# Shaping a minibinder for a Bacteroidales DUF3791 protein

The target is a DUF3791 domain-containing protein from Bacteroidales, and the sequence here may cover just one domain of it. The site is mostly helical, with a few loop residues, and mixes hydrophobic side chains with polar and charged ones.

Target sequence: MSLRISSDEELKTIFVSSCIETVANHLECSASDVYLRMQRVGFIEGYIWKYYDTLHTQSREYVLDDVLEALNNWEKVKITNNKDT

Starting minibinder, 70 residues long: MSAKELFMAVLGLLSGDDKEASKAALKYIKVVAKMWKAHEDEPDPDWEKLEKELEEAKEEIFKLFPELKQ

Predicted structure:
């Protein structure tokens, strides 16, 4: 771990963890609940990881709002297609 | 095992039925989130302390799942 902190993958894992905790604190729910919501729609790799270069330069408030809006939109598309056929 | 592979495996433990595994996984996730906060907020974070906390959290996971150590 300490030998590889400078790698982009390590920075992205740290950022993703920060996003999960920030959302959990805002929604007043557990990190497990946030993870399950994100995992169900592939949000971690498909959104947060993919757009890391843009997201990590923004304020915490911007990232929180963006991630919440994007997650809701992804859930509406992906979960609705699976459940409401 | 790469840092991404370990991280994703630990995230999977959060949603599992094993409460000891979920507790260890949560500890790991909180340390990693603390590292990001220090990276963003502190001009000179105590990385040696944070890395020690991370290793302790990893050892708890490896105690439960020795196969992840390699």
């Amino acid at each position: 771990m300490s030998l590889r902190i400078s790698s982009d993958e390590e920075l992205k894992t740290i950022f993703v963890s920060s996003c999960i905790e920030t959302v959990a604190n805002h929604l007043e729910c557990s990190a497990s609940d946030v993870y399950l919501r994100m995992q169900r729609v592939g949000f971690i790799e498909g959104y947060i990881w993919k757009y890391y270069d843009t997201l990590h330069t923004q304020s915490r408030e911007y990232v929180l709002d963006d991630v919440l809006e994007a997650l809701n939109n992804w859930e509406k598309v992906k979960i609705t297609n699976n459940k409401d056929t | 095992m790469s840092a991404k592979e370990l991280f994703m495996a630990v995230l999977g433990l959060l949603s599992g039925d094993d409460k000891e595994a979920s507790k260890a996984a949560l500890k790991y996730i909180k340390v990693v989130a603390k590292m990001w906060k220090a990276h963003e907020d502190e001009p000179d974070p105590d990385w040696e302390k944070l890395e020690k906390e991370l290793e302790e959290a990893k050892e708890e996971i490896f105690k439960l799942f020795p196969e992840l150590k390699q």

All structures and outcomes here are computed rather than measured, so experiments might disagree. Each mutant is built from, and compared with, the best binder so far, called the parent sequence. Edits are always to the binder.

## Mutant 1

Is a mutant with arginine in place of Lys4, leucine in place of Phe7, methionine in place of Lys30 and isoleucine in place of Leu54 a stronger or weaker binder than the parent sequence?

Prediction: Weaker. The edits span all three binder helices, but neither design sits reliably on the target, so contacts cannot explain the drop.

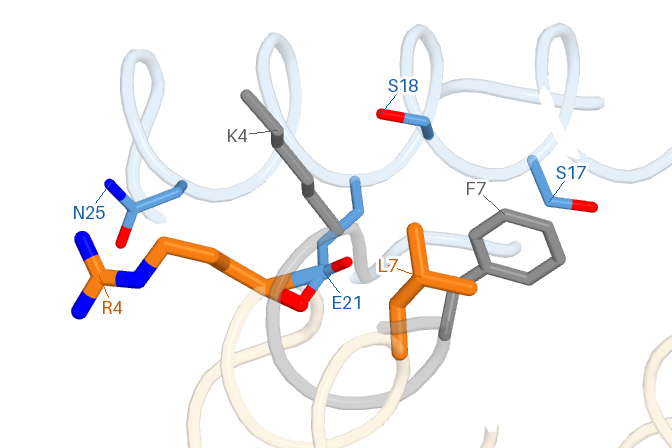
Arginine in place of Lys4 and leucine in place of Phe7 near target Ser17 and Glu21, with the old binder overlaid on the new pose (old side chains gray, new ones orange, target residues blue). These views use one predicted model apiece and draw its polar contacts as dashes; the text goes by what most predictions agree on, which may be fewer bonds.

## Mutant 2

Would tyrosine in place of both Leu11 and Met35, with glutamine in place of Asp41, likely compromise the binder's hold?

Prediction: Yes, it likely would. Adding aromatic rings and removing a negative charge leaves the binder's position uncertain, and the starting design stays.

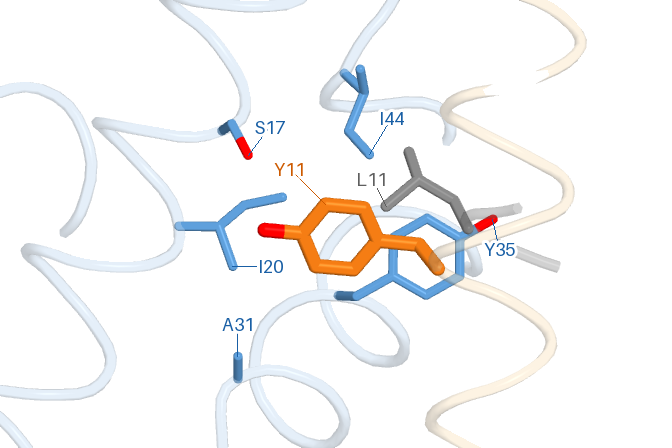
Tyrosine in place of Leu11, near target Ile20, Tyr35 and Ile44.

## Mutant 3

Good or bad for binding: threonine in place of Phe7 and tyrosine in place of Leu11?

Prediction: Bad. The first helix loses one ring and gains another a turn along. Without a dependable pose, the cause remains open.

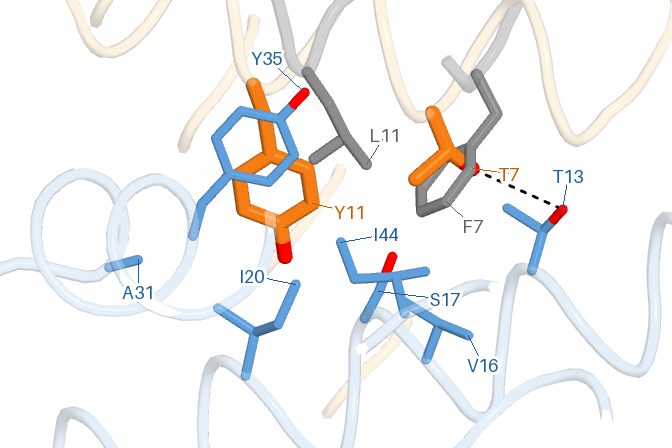
Tyrosine in place of Leu11 and threonine in place of Phe7, near target Val16, Ile20 and Tyr35.

## Mutant 4

Is the binder stronger or weaker with phenylalanine in place of both Leu11 and Trp36, and serine in place of Ala33?

Prediction: Weaker. The first helix gains bulk, while the second gets a hydroxyl and a smaller aromatic group. There is still no trustworthy interface to inspect.

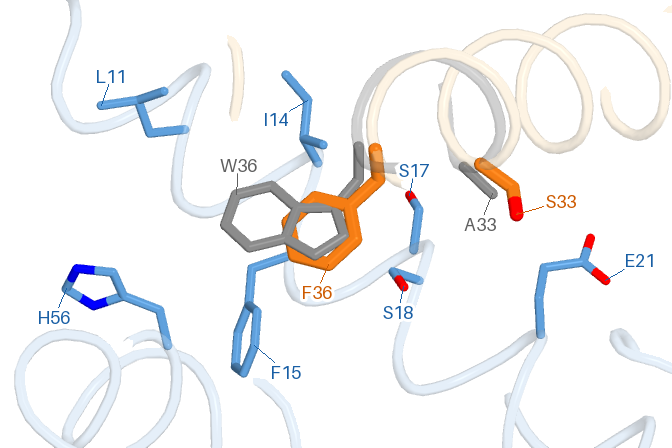
Phenylalanine in place of Trp36 and serine in place of Ala33, near target Ile14, Phe15 and Ser18.

## Mutant 5

Would phenylalanine in place of Leu11, with isoleucine in place of each of Val32, Glu51 and Leu54, likely loosen the hold?

Prediction: Yes, probably. This more hydrophobic mutant also finds no convincing position, so the starting design remains the parent sequence.

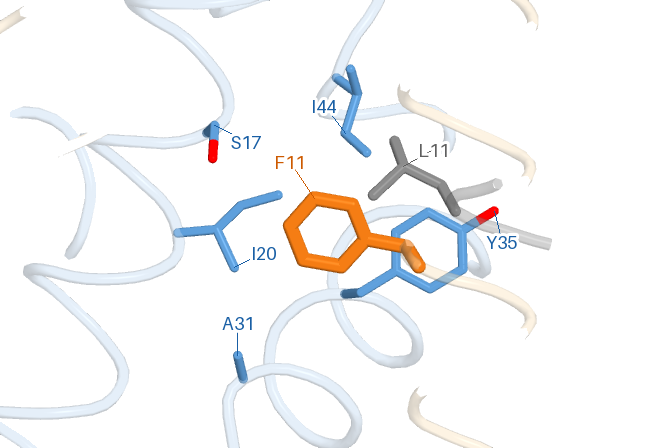
Phenylalanine in place of Leu11, near target Ile20, Ala31 and Tyr35.

## Mutant 6

Good or bad for binding: threonine in place of Val32 and aspartate in place of Glu48?

Prediction: Good, by a wide margin. The binder now has a well-defined pose. On its second helix, Thr32 rests against target Ile14 and hydrogen-bonds to target Ser17. Threonine resembles valine in shape but offers a hydroxyl, which plausibly suits this partly polar spot.

Binder Asp48, on the third helix, makes no lasting contact, though an indirect contribution is possible. Both edits carry forward.

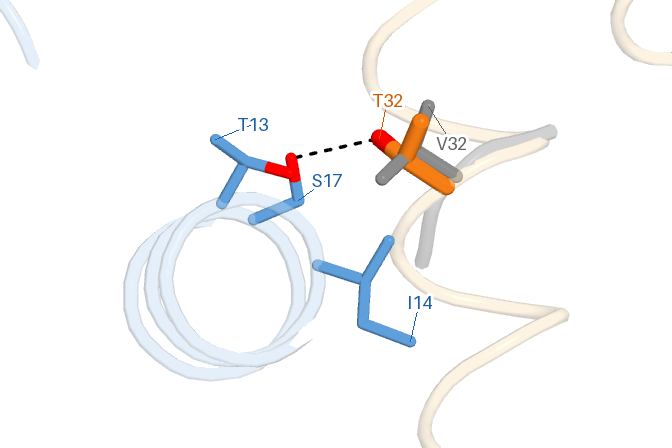
Threonine in place of Val32, beside target Thr13, Ile14 and Ser17.

## Mutant 7

Is a mutant with glutamine in place of Met8, lysine in place of Leu11, valine in place of Ile29 and aspartate in place of Glu51 stronger or weaker than the new parent sequence?

Prediction: Far weaker. The pose becomes uncertain again. In the parent sequence, Met8 meets target Ile44, Leu11 lies against target Ile20 and Tyr35, Ile29 touches target Ser17, and Glu51 grazes target Arg4. Putting polar and charged groups into the hydrophobic contacts of the first helix is a likely cause, although no edit is isolated.

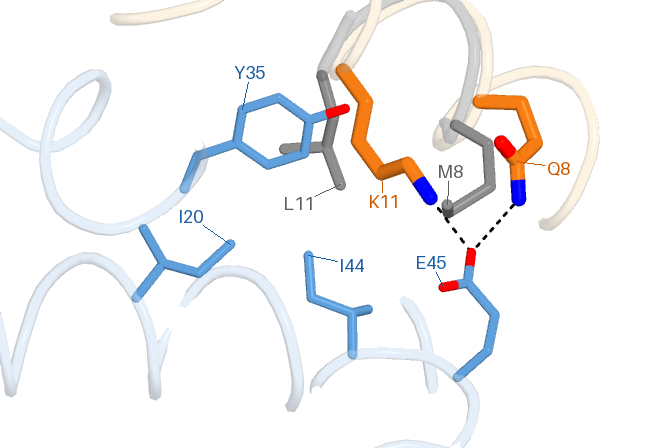
Lysine in place of Leu11 and glutamine in place of Met8, near target Ile20, Tyr35 and Ile44.

## Mutant 8

Would lysine in place of Ile29 and glutamate in place of Asp48 likely compromise the hold?

Prediction: Yes, severely. Binder Ile29 touches only target Ser17, whereas the lysine hydrogen-bonds to that serine, reaches target Ile20 and Ala31, and forms a salt bridge with target Glu21. Binder position 48 has no stable contact either way.

These richer contacts do not explain the loss. Partly burying lysine may be costly, or the binder's Asp48 may matter indirectly. Neither edit is kept.

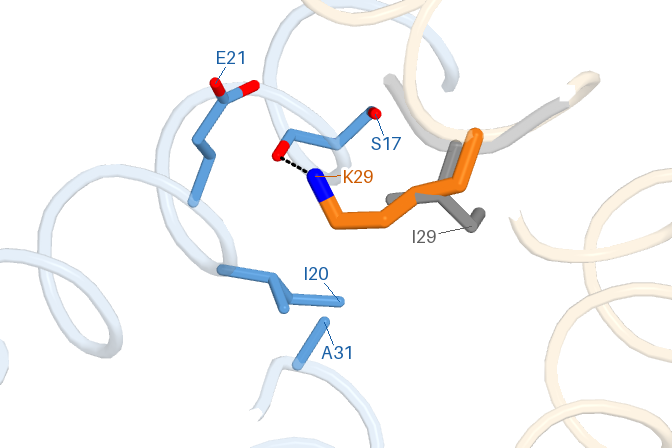
Lysine in place of Ile29, among target Ser17, Ile20, Glu21 and Ala31.

## Mutant 9

Good or bad for binding: isoleucine in place of Lys4, phenylalanine in place of Leu11 and serine in place of Asp41?

Prediction: Very bad. Binder Lys4 makes a salt bridge with target Glu45 and a backbone hydrogen bond to target Glu9, and isoleucine keeps neither. Serine gives up the bridge from binder Asp41 to target Arg60. The phenylalanine retains leucine's partners, while binder Met35 slips off target Ile14. Lost charge pairing is a reasonable explanation, and the parent sequence stays.

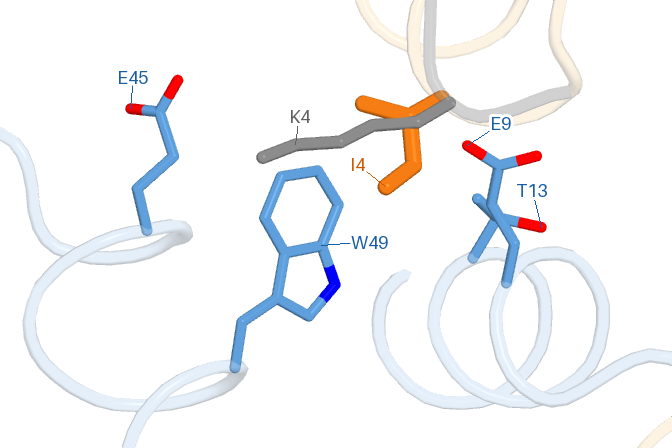
Isoleucine in place of Lys4, near target Glu9, Glu45 and Trp49.

## Mutant 10

Is the binder stronger or weaker with glutamate in place of Lys4 and glutamine in place of Glu51?

Prediction: Weaker. Binder position 4 still touches target Trp49, but loses its bridge to target Glu45 and brings a like charge near target Glu9. The glutamine drops a faint contact with target Arg4. Despite some new packing elsewhere, the result again suggests that this acidic patch prefers a positive partner.

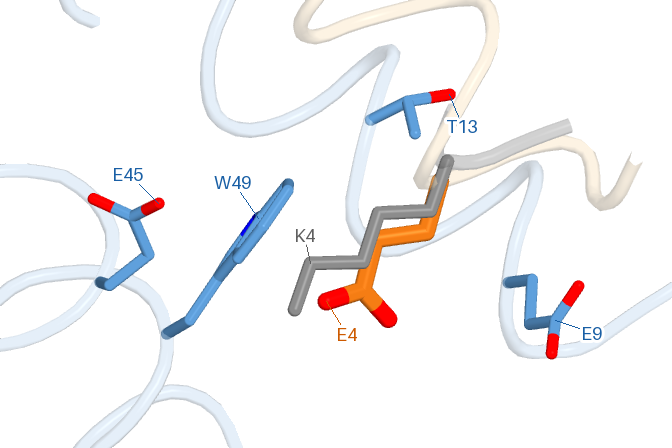
Glutamate in place of Lys4, near target Glu9, Glu45 and Trp49.

## Mutant 11

Would leucine in place of Phe7, methionine in place of Leu14 and phenylalanine in place of Glu51 likely compromise the hold?

Prediction: Unlikely; the hold would probably tighten. Binder Leu7 keeps the contacts with target Thr13 and Val16. Binder Met14 loses a backbone hydrogen bond to target Ser32 but extends its packing to target Ala31. Binder Phe51 lies against target Arg4 and Ile5, where glutamate hardly reaches, and binder Ser2 gains a hydrogen bond to target Glu9. Broader nonpolar contact may be what helps. All three edits carry forward.

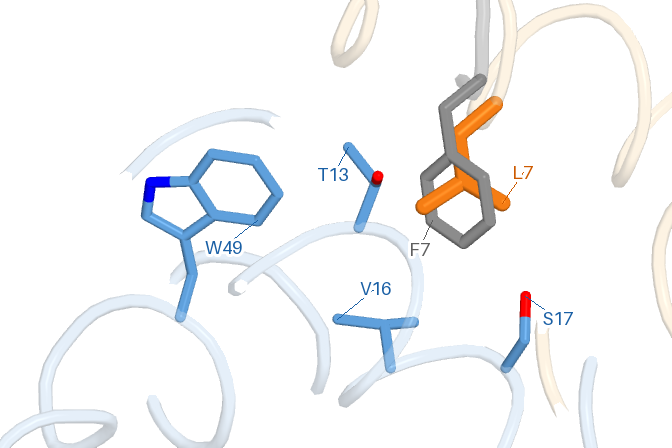
Leucine in place of Phe7, near target Thr13, Val16 and Trp49.

## Mutant 12

Good or bad for binding: glutamine in place of Thr32 and tyrosine in place of His39?

Prediction: Neither good nor bad. The longer glutamine keeps threonine's partners and adds a hydrogen bond to target Thr13. However, tyrosine loses histidine's contact with target Leu11, and binder Trp47 leaves target Leu3. Gains and losses may cancel, and the parent sequence is unchanged.

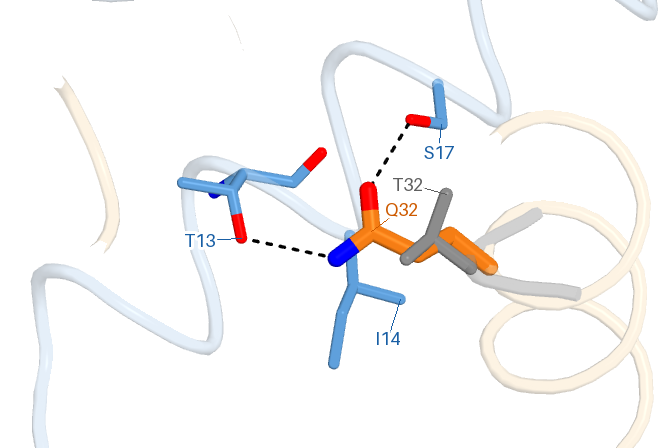
Glutamine in place of Thr32, beside target Thr13, Ile14 and Ser17.

## Mutant 13

Is a mutant with proline in place of Ala3, glutamine in place of Thr32, lysine in place of Glu40 and glutamate in place of Asp41 stronger or weaker than the parent sequence?

Prediction: Stronger. Binder Pro3 loses alanine's backbone hydrogen bond to target Glu9 but touches both that residue and target Glu10. Binder Gln32 again hydrogen-bonds to target Thr13 and Ser17.

Binder Lys40 trades a salt bridge with target Arg60 for packing against it and hydrogen bonds to the backbone of target His56 and Gln58. Next door, binder Glu41 maintains a bridge to that arginine, which may make the trade affordable. The four edits carry forward and share the credit.

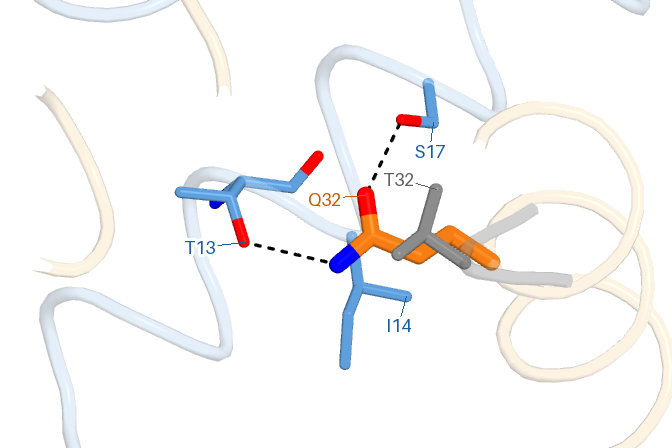
Glutamine in place of Thr32, with target Thr13, Ile14 and Ser17.

## Mutant 14

Would phenylalanine in place of Leu7, leucine in place of Gln32, glutamine in place of His39 and glutamate in place of Phe51 likely loosen the hold?

Prediction: Yes, it likely would. Binder Leu32 fills glutamine's spot, but its side chain cannot hydrogen-bond to target Thr13 or Ser17. Binder Gln39 loses histidine's contact with target Leu3. Binder Phe7 reaches target Trp49 and binder Glu51 pairs with target Arg4, yet these gains apparently fall short. The edits are dropped.

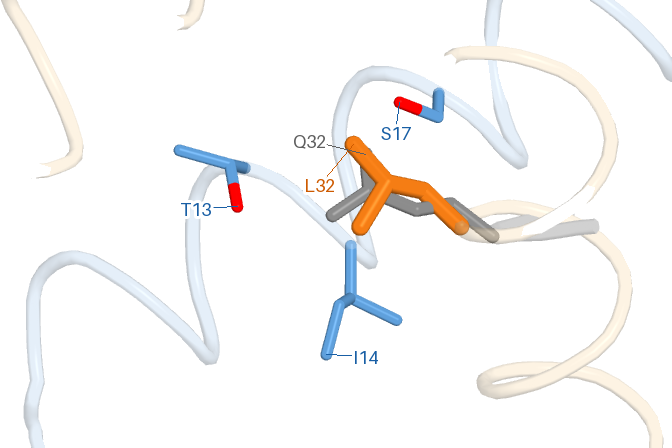
Leucine in place of Gln32, beside target Thr13, Ile14 and Ser17.

## Mutant 15

Good or bad for binding: isoleucine in place of Ser15 and aspartate in place of Glu41?

Prediction: Neither, about on par. Isoleucine keeps serine's contacts with target Tyr35 and Leu36 and adds target Ser32, while aspartate preserves the bridge to target Arg60. Both edits retain existing interactions, which may be why little changes. The parent sequence stays.

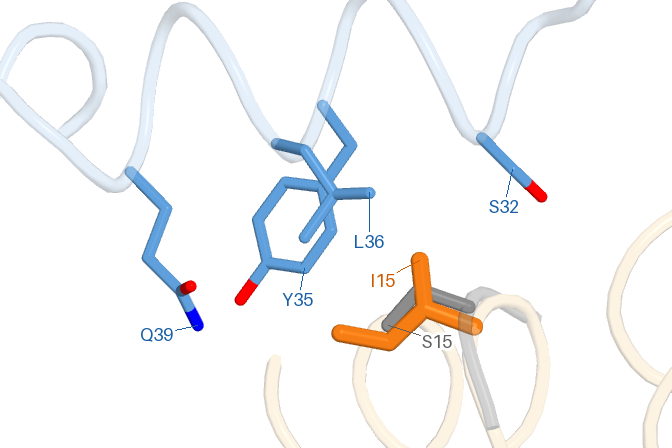
Isoleucine in place of Ser15, near target Ser32, Tyr35 and Leu36.

## Mutant 16

Is the binder stronger or weaker with phenylalanine in place of Leu7, alanine in place of Met8, asparagine in place of Gln32 and tryptophan in place of Lys37?

Prediction: Weaker. Asparagine, a carbon shorter than glutamine, loses the hydrogen bonds to target Thr13 and Ser17. Alanine gives up a light touch on target Ile44, while phenylalanine keeps leucine's partners. Tryptophan removes a like charge near target Arg60 and hydrogen-bonds to target Thr22, but seemingly cannot compensate.

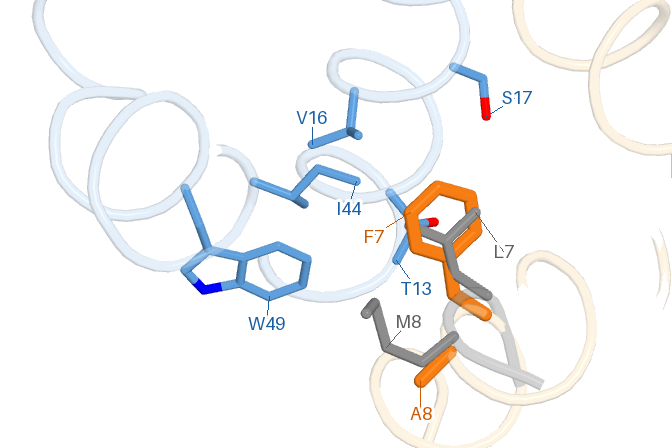
Phenylalanine in place of Leu7 and alanine in place of Met8, near target Val16, Ile44 and Trp49.

## What this target wants from a binder

Mutant 13 is the best design overall, with far better predicted binding than the start. It carries Pro3, Leu7, Met14, Gln32, Lys40, Glu41, Asp48 and Phe51, accumulated from mutants 6, 11 and 13.

Final sequence: MSPKELLMAVLGLMSGDDKEASKAALKYIKVQAKMWKAHKEEPDPDWDKLFKELEEAKEEIFKLFPELKQ

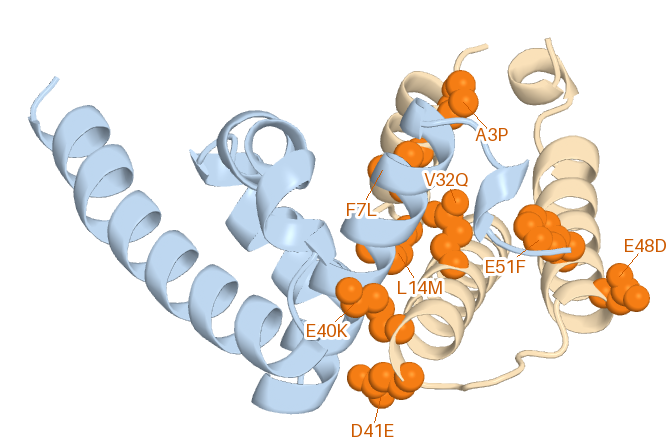
The whole final complex, with the target pale blue, the binder pale orange and side chains that differ from the start as orange spheres.

Since every mutant combines edits, preferences at single positions are inferences. On the binder's first helix, the predictions favor a positive Lys4 beside target Glu9 and Glu45. Nonpolar side chains follow: Leu7 against target Thr13 and Val16, Leu11 against target Ile20 and Tyr35, and Met14 against target Ala31 and Tyr35.

On the second helix, they favor a side chain at position 32 that hydrogen-bonds to target Ser17, as threonine and glutamine do. They also favor either acidic residue at position 41 for target Arg60, with binder Lys40 reaching the nearby target backbone. Binder Trp36, present from the start, packs broadly against target Ile14, Phe15, His56 and their neighbours. On the third helix, aromatic Trp47 and Phe51 cover the target's N-terminus.

The predictions argue against removing the positive charge at binder position 4, putting lysine at 11 or 29, or using leucine or asparagine at 32. They also support keeping binder Asp48, even though its role is unexplained.